# Fitting a minibinder helix to an Okeania nuclease domain

A binder at this site has to cover hydrocarbon surface that lies among charged side chains and exposed backbone groups. Burying the hydrocarbon is generally favorable, but polar groups that lose their water need new partners. The target is a Phage-Barnase-EndoU-ColicinE5/D-RelE like nuclease 3 domain-containing protein from unclassified Okeania, and the sequence shown may be one domain of it.

Target sequence: MLNTFLDFFLGNNPNLVVNAKAVHRGRSLKEELLNLLPTQKQIQEEATFDEVIKWFPEHSDHPDIDKGVVFRKPDSQGEVIIQVFLDKSDRVVRDAHGQVLGRKFVVKKIDDELLETFDNNNVIIVE

Starting minibinder, 67 residues: NAAMFSAFYLLLLRAARRIERAGLGSEREIRELEEIIELARKHGYDVDYEIDPAARKVRVSMRRRPQ

Modelled complex:
């Protein structure tokens, strides 16, 4: 497993977090983002844990980023996945043009690892 | 930032568990772990891993490189 060395220099011990309080706030934010983020045109067959989580470091190029958030919502063709960054005030991070730094796409299903990460919740917080 | 560290931590943990499930000599799963490690190194982290056959474990260590 990861050793205590990860905490040595920074005091960080990252957790796979599914937070009941965040679920409540995330539901309201999710509804707002459904209107603000364009849906990617292509419906994907599957969302995998690696594909979803890798998106964060690959797009984490903004000084205000504090945490990443993944939402899932049922859709007639599967599930809508929404990924955004939040700042320290839990506001959505936007680029210099005012566009939300995030993505929204439809998948037919979620792989077992990602489903396990969601557990009984519709929100994953990466902090 | 903390979100980047946490994302890499999650990716590395899952990759290590995949090697343990597939077998400690699994070339494919080890290659996947090494790809995630390289991505983390590109983002300023020092990452090492060790396969311990006696314990049947894959151990990963990660720390932010000094600034």

All structures and binding effects here are computed rather than measured, so they may be mistaken.

Each variant adds a binder mutation to the parent sequence, meaning the best design so far, and is compared with it. A mutation is carried forward only if its variant comes out ahead.

## 1. A7R

A7R, in binder helix 1, comes out far behind in the prediction. The parent's alanine rests against target P57, whereas the arginine variant cannot be placed on the target with confidence. A space that suits a methyl group probably cannot take a long, charged side chain.

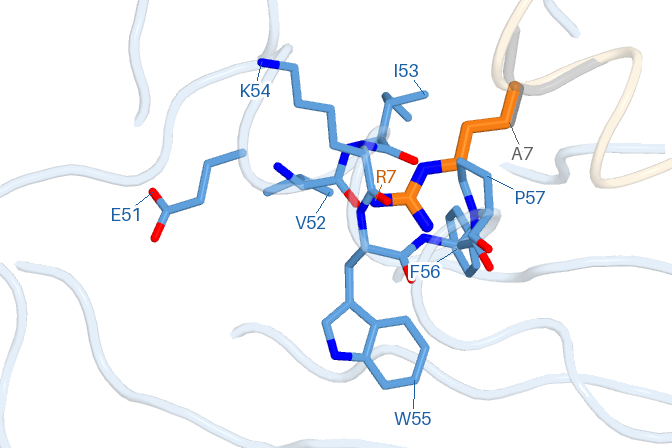
A7R near target I53, K54, F56 and P57, with the variant laid onto the parent's pose, the old side chain gray, the new one orange and target residues blue. Only one of the repeated predictions is pictured each time, with dashes for its possible hydrogen bonds; some don't hold up in repeat predictions, and the text doesn't count them.

## 2. R14G

With R14G in helix 1, the modelled interface deteriorates. The arginine lies against target F49 and E113, hydrogen bonds to the E113 backbone and to T117, and forms a salt bridge with E116. Glycine only grazes E113, and the binder shifts. Packing and polar contacts vanish together, and glycine also tends to loosen a helix, so this variant alone cannot say which loss matters.

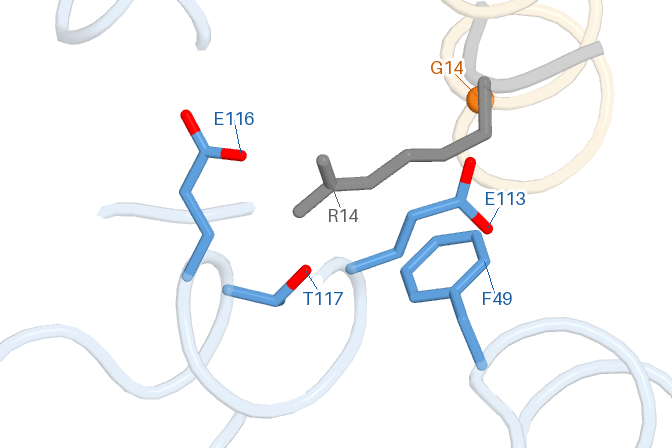
R14G beside target F49, E113, E116 and T117.

## 3. R18K

R18K, a turn further along helix 1, falls far behind in the prediction. Binder R18 makes salt bridges with target D50 and E113, and with lysine no reliable binding pose emerges. Since the charge is unchanged, the likely difference is arginine's longer reach and broad guanidinium group, which can span neighboring carboxylates.

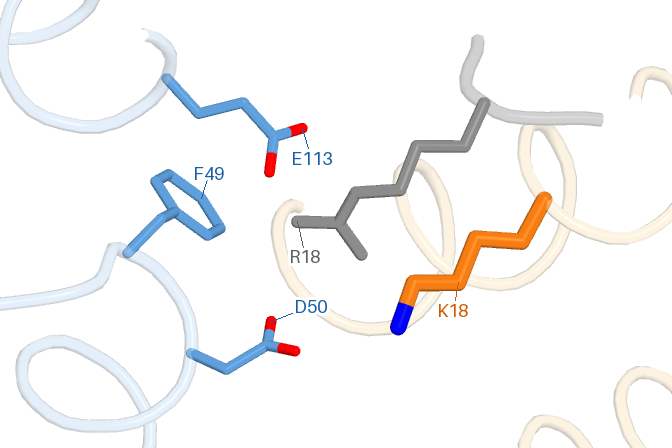
R18K with target F49, D50 and E113.

## 4. L13F

L13F in helix 1 improves the modelled interface. Leucine has no lasting contact with the target, while phenylalanine reaches target N12 and P14. In this pose the larger, flat ring seems to add packing at the edge of the site, and aromatic rings often sit well against proline. L13F joins the parent sequence.

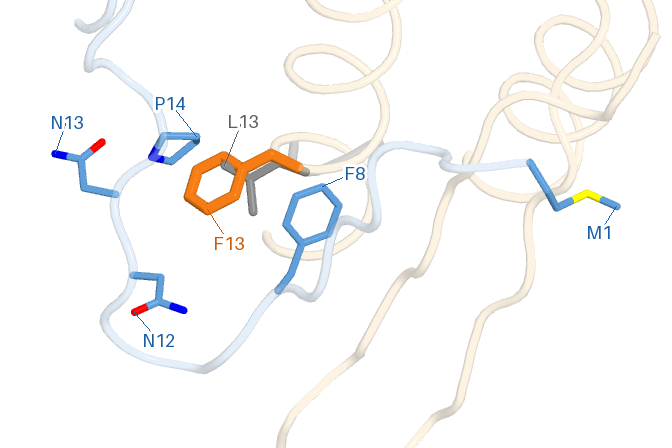
L13F among target F8, N12, N13 and P14.

## 5. L10R

The modelled interface deteriorates sharply with L10R in helix 1. The leucine nestles against target F49 and V126, and the arginine variant has no dependable placement. The probable cause is the cost of pushing a charged group into a hydrophobic patch.

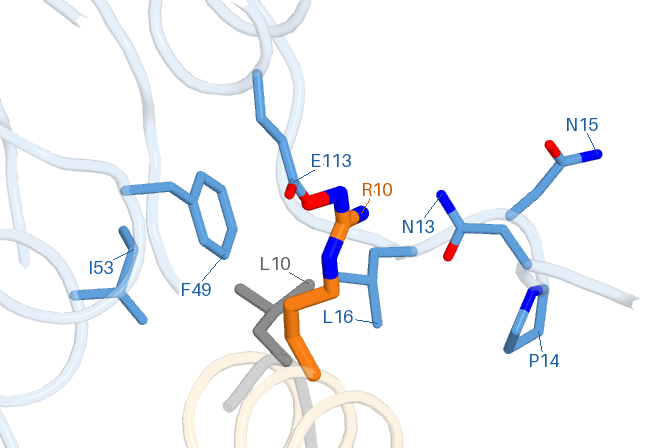
L10R with target P14, L16, F49, I53 and E113.

## 6. L11M

L11M, also in helix 1, comes out far behind in the prediction. Leucine packs against target D50, I53 and K54; methionine keeps I53 and K54 but loses D50. Branched leucine may fill this space better than a flexible, unbranched chain, though the modest change in contacts does not explain so large a drop.

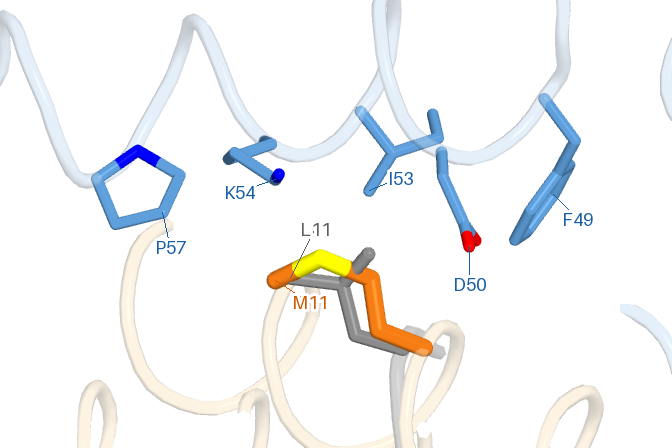
L11M beside target D50, I53 and K54.

## 7. R14E

R14E reverses a charge in helix 1 and comes out about level in the prediction. Glutamate keeps the packing against target F49 and E113, but gives up arginine's hydrogen bonds and salt bridge and brings a like charge close to E113. Elsewhere, binder R17 and E20 gain contact with target L10, while binder F13 leaves target P14.

Set beside R14G, this suggests that the packing of the side chain matters more than its positive charge, although the new contacts may offset some loss. The parent keeps R14.

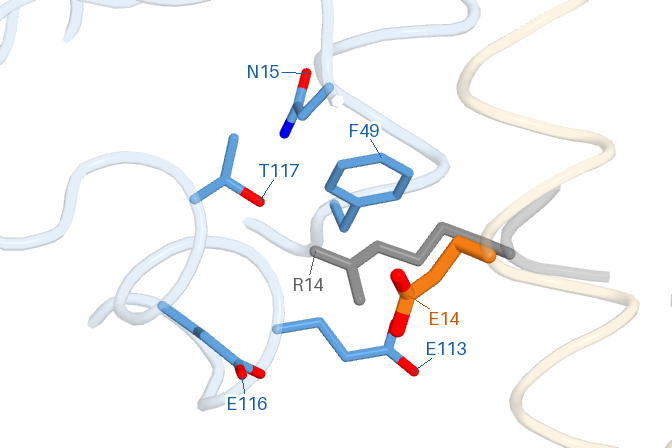
R14E near target F49, E113, E116 and T117.

## 8. R65K

R65K, in the binder's C-terminal loop, leaves the modelled interface essentially unchanged. Neither residue holds a contact with the target, so the swap has little to act on.

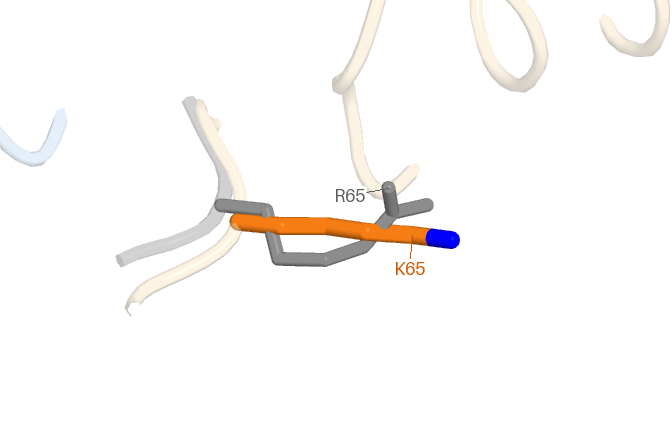
R65K, with no target residue near enough to draw.

## 9. L12N

L12N in helix 1 puts the variant behind in the prediction. In the current parent, binder L12 leans on target F8, and asparagine makes no stable contact. A shorter, polar side chain is presumably a poor partner for that ring, and asparagine is also less suited to a helix.

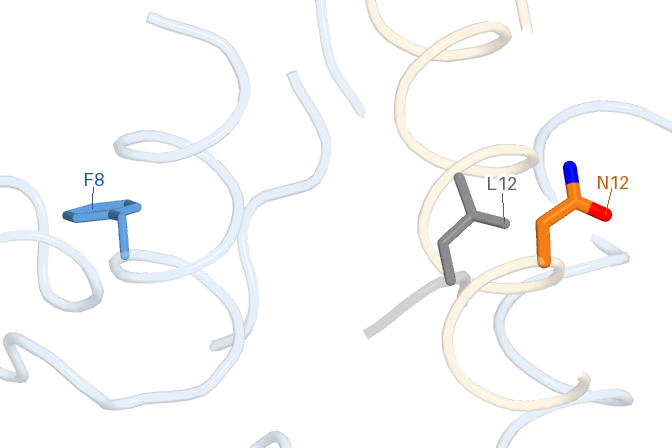
L12N next to target F8.

## 10. S6G

S6G, early in helix 1, comes out ahead in the prediction. Serine packs against target V126 and E127 and hydrogen bonds to the E127 backbone, while glycine only brushes these residues. The gains lie at the binder's N-terminus: N1 meets target I65, and A2 packs against target E127 and forms a main-chain hydrogen bond with the backbone of target D66. Binder M4 loses contact with target P57.

Removing the side chain may let the end of the helix settle closer, outweighing the lost hydrogen bond. S6G is carried forward with L13F.

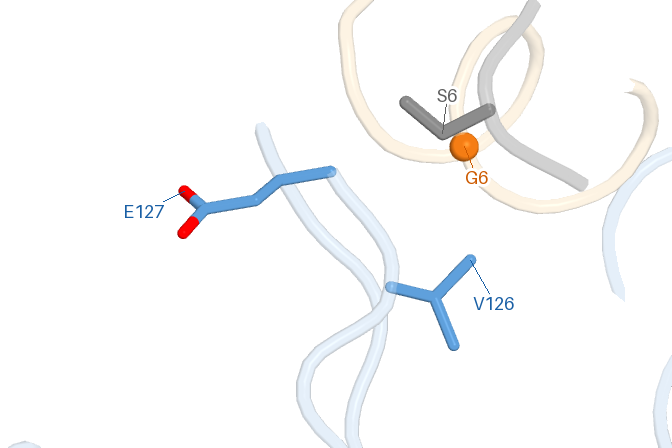
S6G beside target V126 and E127.

## 11. R14M

The modelled interface improves with R14M in helix 1. Methionine retains the packing against target F49 and E113 without arginine's polar contacts. Binder R17 takes over the salt bridge to target E116, and binder L10 loses its contact with target F49.

Glycine, glutamate and methionine together suggest that this position mainly needs a side chain long enough to cover F49 and the hydrocarbon part of E113. Methionine supplies that without a charge to desolvate. R14M enters the parent sequence.

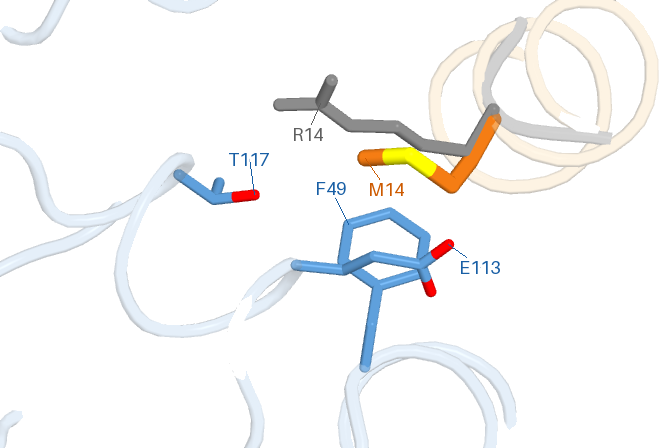
R14M near target F49, E113 and T117, with the parent laid onto the variant's pose.

## 12. F13Q

F13Q in helix 1 roughly ties with the parent in the prediction. By now binder F13 only skims target F8, and glutamine has no persistent contact. The pose shifts, bringing binder M4 onto target P57 and binder R21 into a salt bridge with target E116. The ring appears to matter less than when it was introduced, or these gains mask its loss. F13 stays.

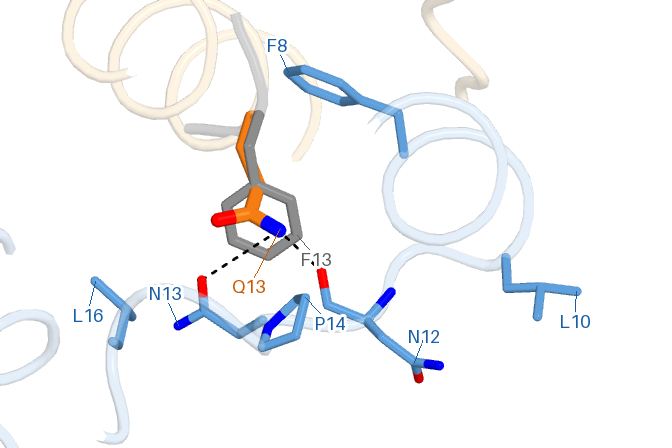
F13Q among target F8, L10, N12 and P14.

## 13. E29A

With E29A in helix 2, the modelled interface holds about steady. Neither side chain engages the target. Binder M4 again meets target P57 and binder R21 pairs with target E116, with no clear predicted benefit.

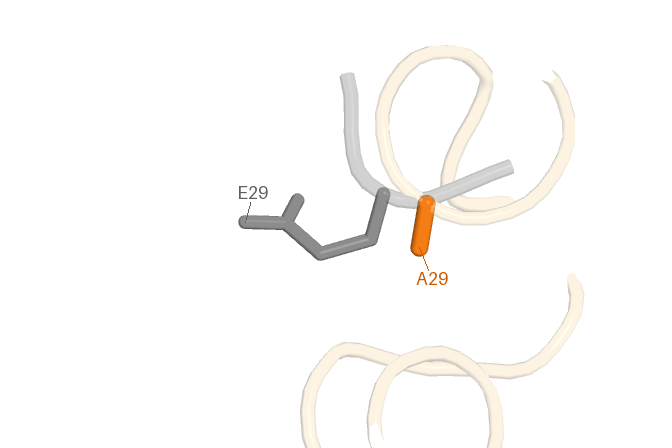
E29A, with no target residue within drawing range.

## 14. R65K

R65K, now in the loop of the updated parent, again makes little difference to the prediction. The position still lacks a stable target contact. Binder F5 picks up target T4 and binder M62 picks up target L6, which may reflect small variations in the model more than the lysine itself.

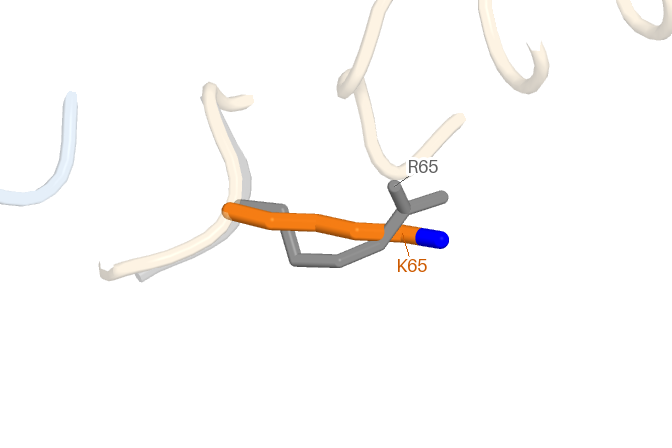
R65K, with no target residue close enough to show.

## 15. R56G

R56G in strand 2 comes out about even in the prediction. Neither arginine nor glycine has a regular partner on the target, so removing this side chain seems to cost the interface nothing.

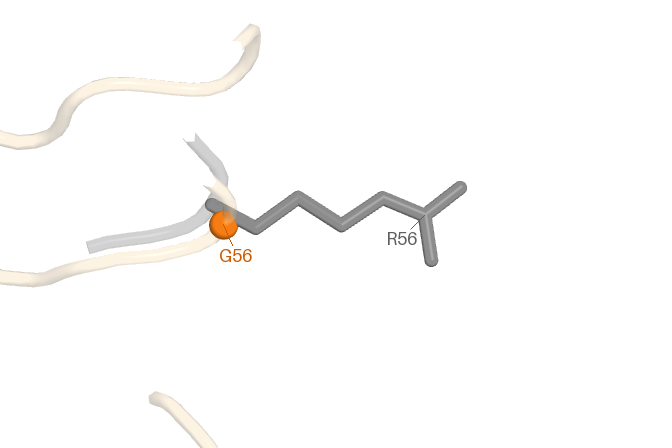
R56G, with no target residue near enough to appear.

## 16. K57R

K57R, also in strand 2, leaves the modelled interface about as good as before. Arginine reaches target F9 and L10, where lysine has no lasting contact. This packing away from helix 1 apparently adds little.

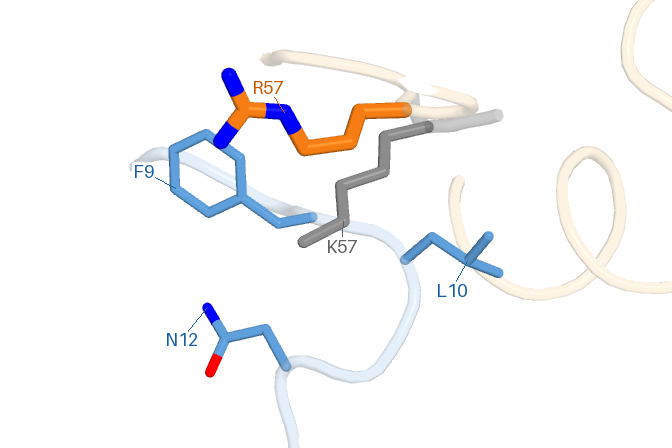
K57R beside target F9, L10 and N12.

## 17. M62L

The prediction hardly moves with M62L in strand 2. The parent's methionine has no consistent target contact, and leucine makes only a glancing one with target L6. Binder M4 regains target P57 without a clear advantage.

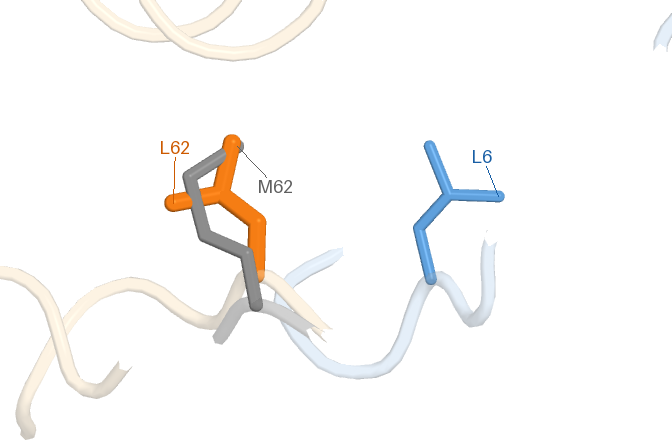
M62L next to target L6.

## 18. P66L

P66L, in the C-terminal loop, draws about level in the prediction. Neither proline nor leucine settles against the target, so the extra hydrophobic surface seems to go unused.

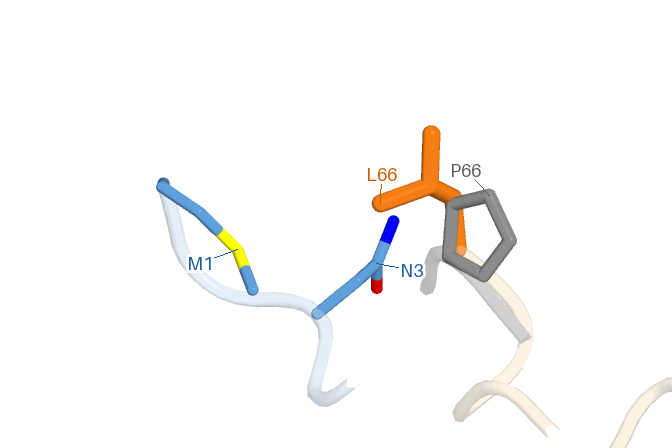
P66L with target M1 and N3.

## The resulting design

The best design overall carries S6G, L13F and R14M. It comes out far ahead of the starting design in the prediction, and its interface is modelled with confidence.

Final sequence: NAAMFGAFYLLLFMAARRIERAGLGSEREIRELEEIIELARKHGYDVDYEIDPAARKVRVSMRRRPQ

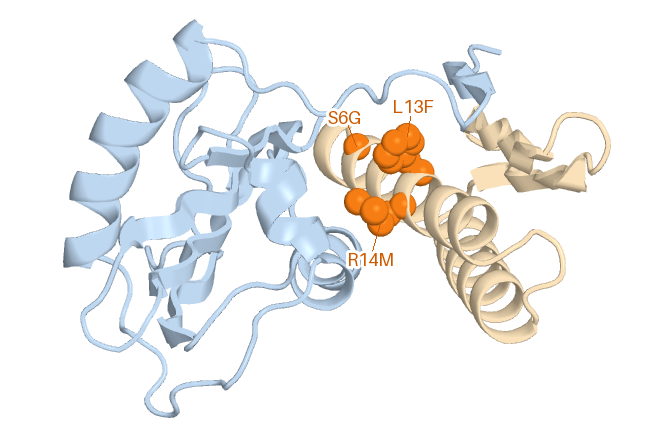
The whole final complex, with the target pale blue, the binder pale orange and the side chains that differ from the start as orange spheres.

## What this target wants from a binder

The predictions favor an interface carried by helix 1, with small residues near its start. Binder A2 and A3 hydrogen bond through their backbones to the backbone of target D66, and binder N1 hydrogen bonds to target S60. Glycine is preferred to serine at binder position 6, and alanine to arginine at position 7, against target P57.

Along the middle of the helix, they favor hydrophobic side chains of particular shapes: binder L10 against target I53 and V126, binder L11 against target D50, I53 and K54, and binder M14 over target F49 and E113. Leucine is preferred to asparagine at binder position 12. Phenylalanine at position 13 helps in the early pose but later appears replaceable.

Further along, they favor arginine facing the target's acidic residues, with binder R18 bridging target D50 and E113 and binder R17 pairing with target E116. The mutations tried in helix 2, strand 2 and the C-terminal loop have little predicted effect. The predictions argue against arginine at binder positions 7 and 10, against removing the side chain at 14, and against assuming that conservative swaps such as L11M and R18K are harmless.